Designing a minibinder against a Paenibacillus QacR-type domain

The surface covered by the binder is a largely helical face of a QacR C-terminal domain-containing transcription regulator from an unclassified Paenibacillus. It mixes leucine, valine, methionine and aromatic side chains with polar and charged ones. The 93-residue binder meets it mainly through its first and third helices.

Target sequence: MYLIKLNNEEWMEAWMAKEAAYVTTREKLFALADHYVDDMNNPLTHAVNEFMSSQVVTEDMLNDMLEVTRLPYKAYEQLIIRGMERGELKKDSSSDIMYVLNGLINGMSTLYFEKDLEEIRRLYKKGIEILLTGIEAPTE

Starting binder: GPGDTPEERERKRKAGMLLVHLAKLALPGILENYDQTGDLDQFERNLEDLLRAIRAILDNPELISHPEAREEMERFFNYVEQIAEIVRRRKAQ

Here is the predicted structure of the unmutated complex.
């Protein structure tokens, strides 16, 4: 399943380049949301989805899917862990926060069927701000 | 149905494609759980749960009636079923 592996690796590489341009966890979380919105119209992602729907699934394809599935989850959790280590986020379960962030991102992806990308980007930012209100450490 | 306005057909298309999207969102988590745990029984159960949810949607014209959305959901069902078949074969070894 070469296209699936290539698409996920390209997404992750682009994200890591964007993430590296920012210093604070707050900035990185807003950039992550932007990265997902930017990907909503990615032609490679659309082509991979169509290709997968038409293919016979083999053992090798399943193994490729398993190999790439951990990349986003690992990236989210590492971002949270470092934010807590730097005192930017409250101490909490990094795994729990990672799953909450993932749920927020996935739930908001449904807006693709209701809103244009400008409104989706605004709402993703609002979702990240609401999340940050709950997880950011006090500034005192 | 054949009596729908263009607006109602588009609404039904979007609603159905939203259900396709939601079903597809479940698969990465199922894969991640198995990758982390190696629990083949749980992997199979999770895939079978997804297949049952998709079947329940497909069996309900109130939820999904537009031909494009139904075709896409049926393709995804077959895709997940093929993964489940691989898992069942791994369990039988």
């Amino acid at each position: 399943m070469y296209l699936i592996k290539l698409n996920n690796e390209e997404w992750m590489e682009a994200w890591m380049a964007k993430e590296a341009a920012y210093v604070t966890t707050r900035e990185k979380l807003f950039a992550l949301a932007d990265h997902y919105v930017d990907d909503m119209n990615n032609p490679l992602t659309h082509a991979v989805n169509e290709f997968m729907s038409s293919q016979v699934v083999t053992e090798d394809m399943l193994n490729d899917m398993l190999e790439v599935t951990r990349l986003p989850y690992k990236a989210y959790e590492q971002l949270i862990i470092r934010g807590m280590e730097r005192g930017e986020l409250k101490k909490d379960s990094s795994s729990d926060i990672m799953y909450v962030l993932n749920g927020l991102i996935n739930g908001m992806s449904t807006l693709y069927f209701e809103k244009d990308l400008e409104e989706i980007r605004r709402l993703y930012k609002k979702g990240i701000e609401i999340l940050l209100t709950g997880i950011e450490a006090p500034t005192e | 149905g054949p009596g729908d306005t263009p607006e109602e057909r588009e609404r039904k298309r979007k609603a159905g494609m939203l259900l396709v999207h939601l079903a597809k969102l479940a698969l990465p988590g199922i894969l991640e759980n198995y990758d982390q745990t190696g629990d083949l029984d749980q992997f199979e159960r999770n895939l079978e749960d997804l297949l049952r949810a998709i079947r329940a949607i497909l069996d309900n014209p109130e939820l999904i009636s537009h031909p494009e959305a139904r075709e896409e959901m049926e393709r995804f069902f077959n895709y997940v079923e093929q993964i489940a078949e691989i898992v069942r074969r791994r369990k039988a070894q």

All the structures and binding effects described here are computer predictions, with no laboratory measurement behind them. Every substitution is in the binder. Each variant is built on, and compared with, the current lead, which at first is the starting design.

Problem. Binder P28, in helix 1, makes a backbone hydrogen bond to target T69. What does P28E do?

Solution. The substitution is predicted to be tolerated, with about the same binding, and is not kept. The glutamate forms a salt bridge with target K5, which may simply offset the lost hydrogen bond.

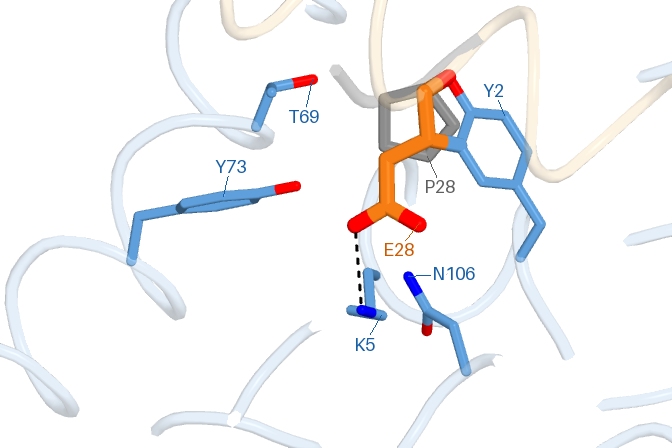
P28E near target K5, T69, Y73 and N106, with the old side chain gray, the new one orange and target residues blue. These views use one predicted model apiece and draw its polar contacts as dashes; the text counts only contacts that most of the models share.

Problem. Binder Y34 lies against target L66, binder I83 against target V57, L62 and M65, and binder I86 against target V57, T58, E59 and L62. How does Y34R+I83F+I86V fare?

Solution. Predicted affinity is much lower, and the binder cannot be placed reliably. A charge beside leucine, extra bulk at 83 and a shorter side chain at 86 could each disturb nonpolar packing, but their effects cannot be separated.

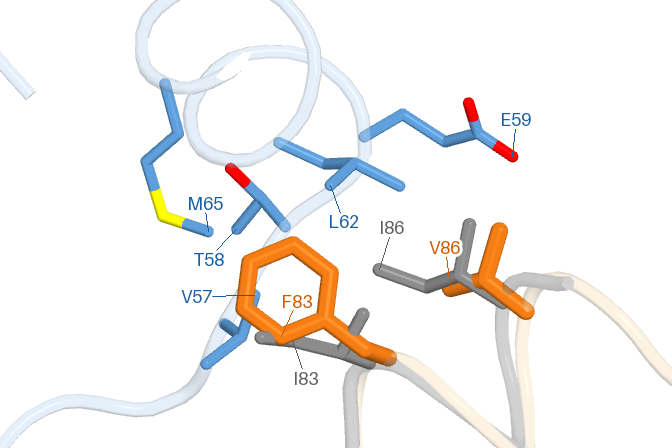
I83F and I86V, overlaid on the earlier design's pose, with target V57, T58, E59, L62 and M65.

Problem. Binder R90, in helix 3, forms a salt bridge with target E59 and a hydrogen bond with target N63. What follows from R90T?

Solution. It is predicted to be very damaging, and no dependable complex emerges. Threonine is probably too short to reach this part of the target, and it is a poor helix former.

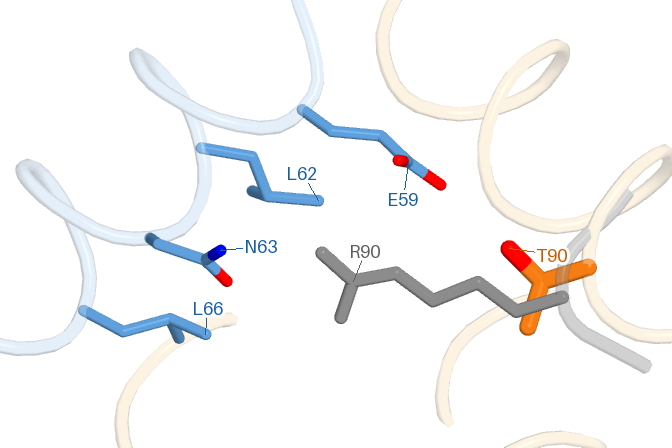
R90T beside target E59, L62, N63 and L66.

Problem. Binder L18, in helix 1, rests on target T110 and F113. What is the effect of L18F?

Solution. The variant is predicted to bind more weakly, and its position on the target becomes uncertain. Phenylalanine is still nonpolar, so its larger, rigid ring may be the difficulty.

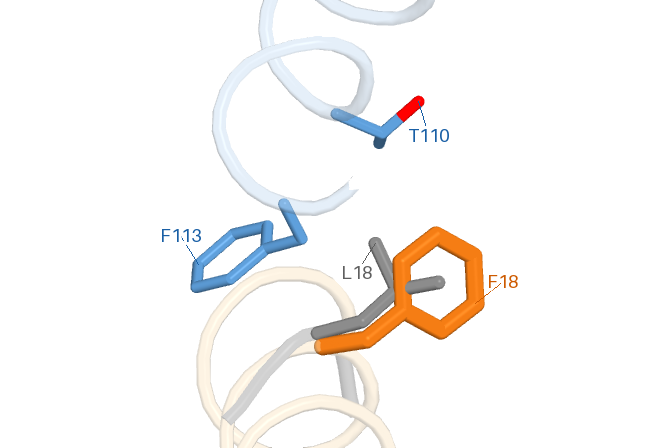
L18F next to target T110 and F113.

Problem. What about L18E, at the same contact with target T110 and F113?

Solution. This is predicted to impair binding severely, again without a trustworthy pose. A carboxylate is costly to bury against an aromatic ring. Taken together, the two substitutions suggest that both shape and nonpolar character matter here.

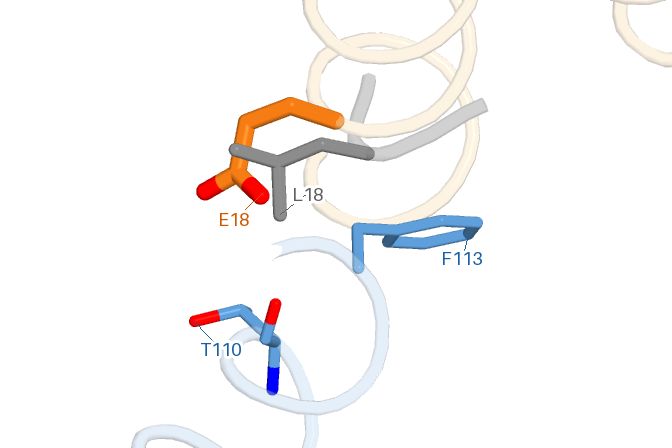
L18E next to target T110 and F113.

Problem. Binder I83, in helix 3, sits among target V57, L62 and M65. How does I83W compare?

Solution. Predicted affinity is lower, and the docking is unresolved. The indole ring probably needs more room than these three side chains leave.

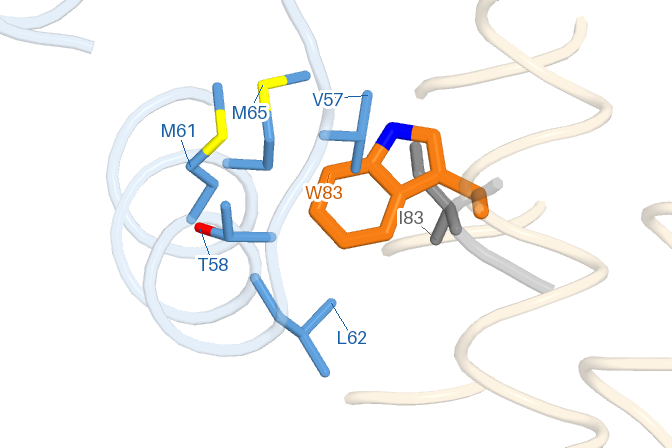
I83W among target V57, T58, M61, L62 and M65.

Problem. Binder Y79, one turn earlier, contacts target M52, V57 and M65. What happens with Y79F?

Solution. It is predicted to be advantageous, and this variant becomes the current lead. The ring keeps all three partners and adds target M61. Removing the hydroxyl likely lets it settle among the methionines without burying a polar group.

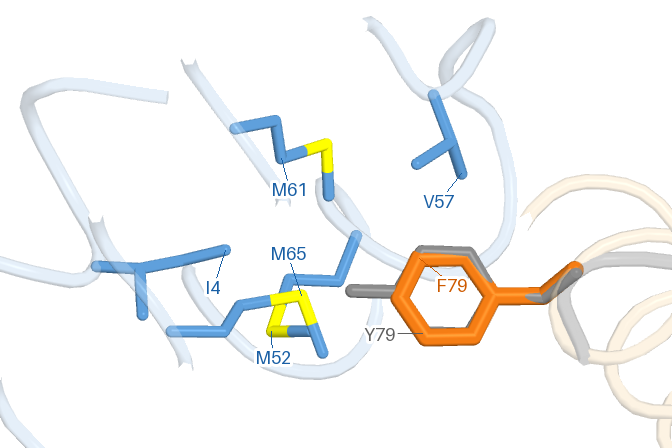
Y79F with target M52, V57, M61 and M65.

Problem. Binder I86 covers target V57, T58, E59 and L62, while binder R90 bonds to target E59 and N63. What does I86L+R90M do?

Solution. The variant is predicted to bind more tightly, and both substitutions are carried forward. The leucine touches target T58, E59 and L62, and the methionine lies along target E59 and L62. Unlike threonine, methionine is long enough that packing may replace the salt bridge, though neither substitution can be credited alone.

Helix 1 also changes partners. Binder K24 gains target N49 and M52, binder L25 gains target T45, and binder P28 loses its hydrogen bond to target T69.

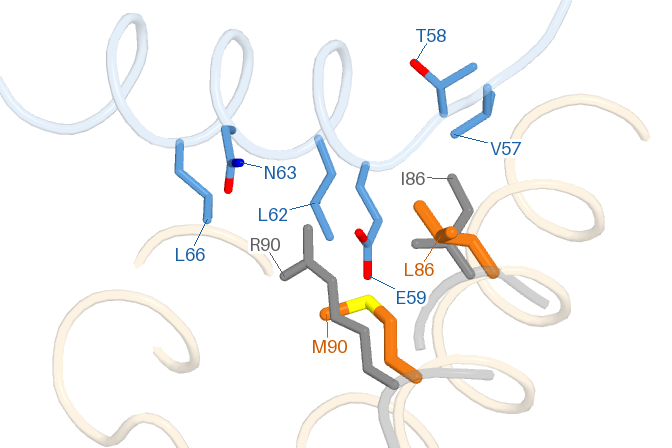
I86L+R90M with target V57, T58, E59, L62, N63 and L66.

Problem. In the current lead, binder P28 nestles against target L44 and V48. What does P28E do in this setting?

Solution. Predicted affinity is far lower. The glutamate only grazes target T69, and the recent contacts of binder K24 and L25 disappear. The likely cost is giving up nonpolar packing without finding a partner for the charge.

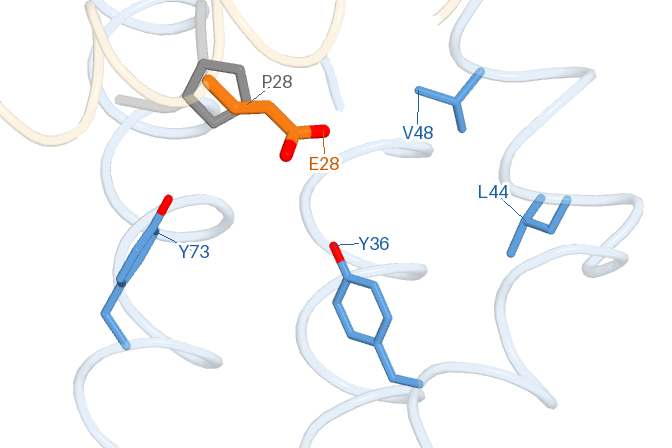
P28E near target Y36, L44, V48 and Y73.

Problem. Binder P28 touches target L44 and V48, binder F79 touches target F51, M52, V57, M61 and M65, and binder L86 touches target T58, E59 and L62. How does P28S+F79M+L86I fare?

Solution. The combination is predicted to impair binding. The serine hardly reaches target T69, the methionine retains only target V57, and the isoleucine exchanges target L62 for V57. Thinner packing at 28 and 79 is a plausible cause, although no single change is isolated.

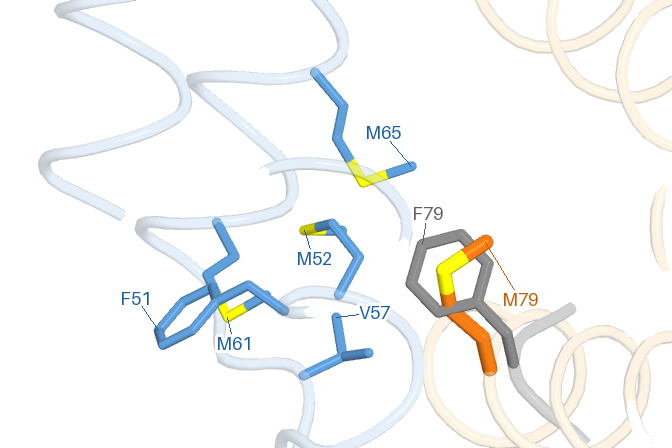
F79M among target F51, M52, V57, M61 and M65.

Problem. What if P28G alone replaces the proline that meets target L44 and V48?

Solution. The variant is predicted to bind more weakly. Glycine makes no lasting contact with the target, so the loss of packing, perhaps with a more flexible helix, may account for the result.

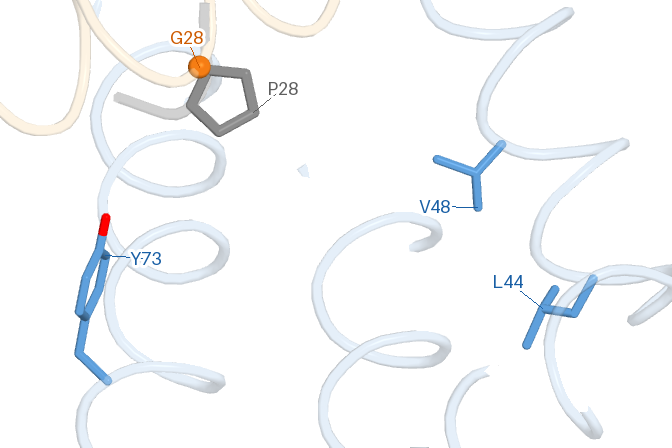
P28G near target L44, V48 and Y73.

Problem. Binder E72, in helix 3, only brushes target N49 and M52. What is the effect of E72A?

Solution. It is predicted to be damaging. The alanine has no consistent partner, binder K24 and L25 lose their recent contacts, and binder Q82 gains hydrogen bonds to the target backbone. These mixed changes offer no clear explanation.

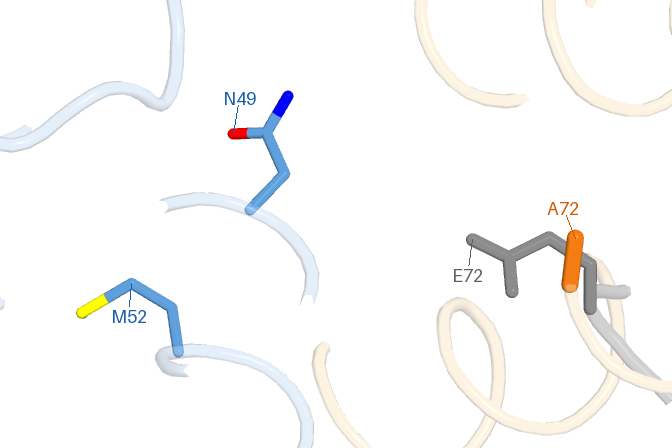
E72A beside target N49 and M52.

Problem. Binder L27 contacts target V48, binder E72 skims target N49 and M52, and binder L86 contacts target T58, E59 and L62. What comes of L27K+E72S+L86F?

Solution. Predicted affinity falls sharply. Neither the lysine nor the serine holds on to the target, while the phenylalanine keeps leucine's partners and adds target V57. Losing the nonpolar contact at 27 may contribute, but the blame cannot be apportioned.

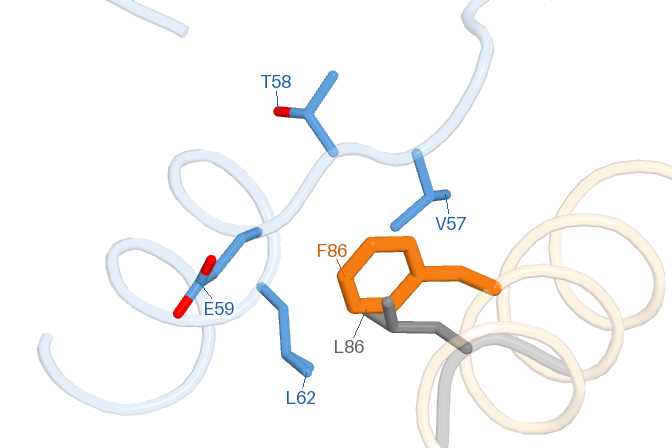
L86F with target V57, T58, E59 and L62.

Problem. Binder E32, in helix 1, leans on target Y73. How does E32W compare?

Solution. It is predicted to improve binding and joins the current lead. Tryptophan spreads across target R70, Y73 and Y99 and hydrogen-bonds to that last tyrosine. A broad ring with a hydrogen-bond donor probably suits this aromatic, partly polar patch. Binder K24 and L25 lose their recent contacts here too, so that loss alone is a weak explanation for the earlier setbacks.

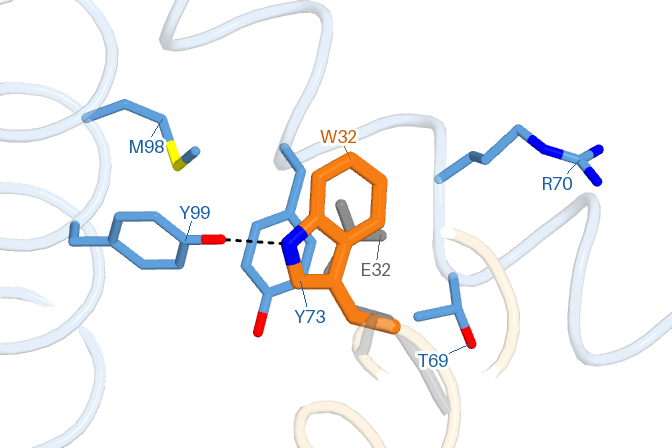
E32W with target T69, R70, Y73, M98 and Y99.

Problem. Binder Y34 rests on target L66, and binder F43, in helix 2, on target L62. What does Y34F+F43Y do?

Solution. The variant is predicted to bind much more weakly. The new phenylalanine still meets target L66, but the new tyrosine scarcely reaches target L62. Its hydroxyl may fit poorly beside leucine or disturb the binder's own core, though the loss of the hydroxyl at 34 could also matter.

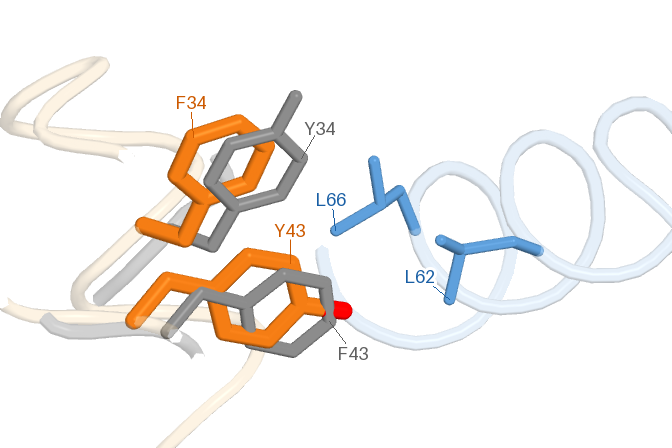
Y34F+F43Y beside target L62 and L66.

Problem. Binder L22 makes marginal contact with target T110, as binder P28 now does with target T69 and Y73. Binder I83 lies against target V57 and M65. How does L22I+P28E+I83L fare?

Solution. Predicted affinity is higher, and all three substitutions enter the current lead. The isoleucine at 22 has no regular target partner, and the leucine at 83 keeps the same ones. The glutamate hydrogen-bonds to target N42 and N106 and rests against target L44.

This time the proline has little packing to surrender, and the carboxylate finds amide partners, which may explain the contrast with the earlier P28E variants. The other two substitutions could nevertheless share the credit.

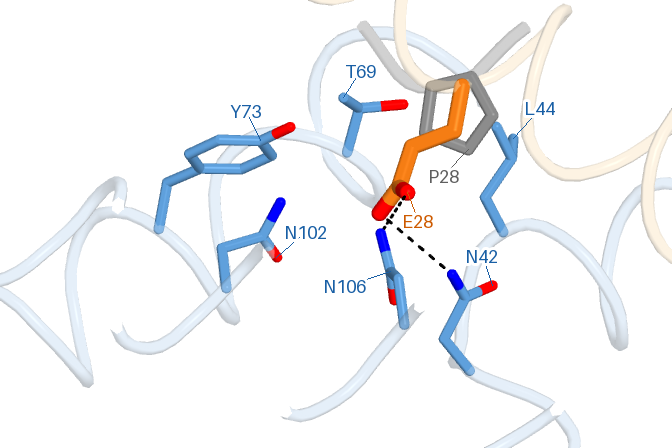
P28E with target N42, L44, T69, Y73, N102 and N106.

Problem. Binder L31, in helix 1, fits among target L44, M65 and L66. What follows from L31E?

Solution. It is predicted to be highly damaging, leaving no credible binding pose. These nonpolar neighbors probably offer a charge nothing in return for the water it must shed.

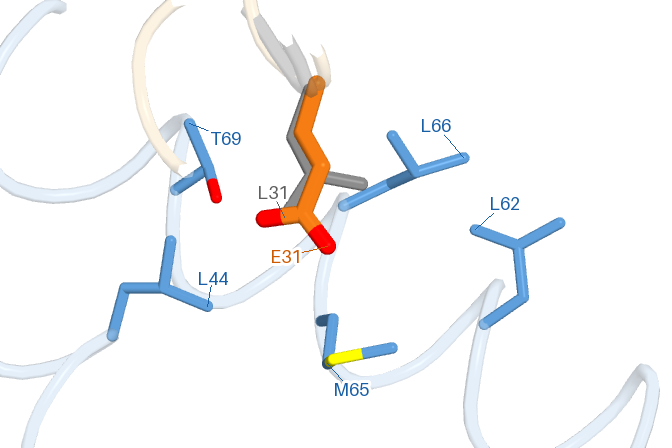
L31E, overlaid on the earlier design's pose, with target L44, L62, M65, L66 and T69.

Problem. Binder W32 covers target T69, R70, Y73 and Y99 and hydrogen-bonds to the last. What is the effect of W32Q?

Solution. Predicted affinity is much lower. Glutamine keeps only target T69 and Y73, although binder Q36 picks up a hydrogen bond to target Y99. Since that bond does not compensate, the ring's broad surface is likely what matters most.

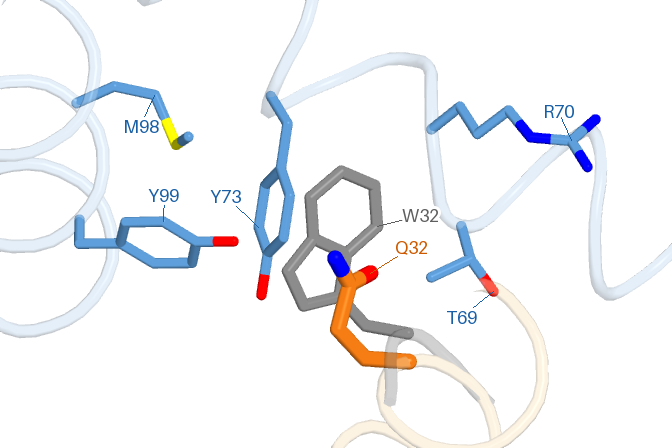
W32Q with target T69, R70, Y73, M98 and Y99.

The best design overall carries L22I+P28E+E32W+Y79F+I83L+I86L+R90M. It is predicted to bind far more tightly than the starting design, with a confidently modelled interface.

Final binder: GPGDTPEERERKRKAGMLLVHIAKLALEGILWNYDQTGDLDQFERNLEDLLRAIRAILDNPELISHPEAREEMERFFNFVEQLAELVRRMKAQ

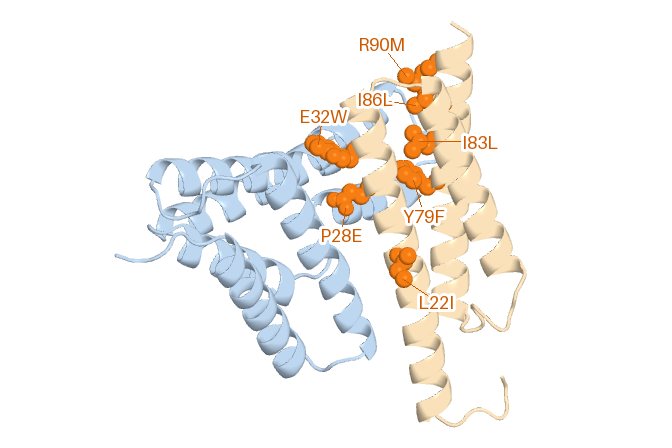
The whole final complex, with the target pale blue, the binder pale orange and side chains that differ from the start as orange spheres.

Along helix 1, the predictions favor leucine at binder 18 against target T110 and F113, leucine at binder 31 among target L44, M65 and L66, and tryptophan at binder 32 across target R70, Y73 and Y99. Glutamate at binder 28 appears in the best design, where it reaches target N42 and N106, but its value depends on its surroundings. Binder H21 and D35 retain polar links to target S109 and R70, although neither is varied.

Along helix 3, they favor nonpolar side chains: phenylalanine at binder 79 against target M52, V57 and M65, a leucine-sized residue at 83, and leucine at 86 paired with methionine at 90 over target E59 and L62.

The predictions argue against charges at binder 18 or 31, large rings at 18 or 83, threonine at 90, glycine at 28, alanine at 72, glutamine at 32, and interchanging the aromatic residues at 34 and 43. Broadly, they favor nonpolar side chains of matching size, with polar groups placed where the target supplies a partner.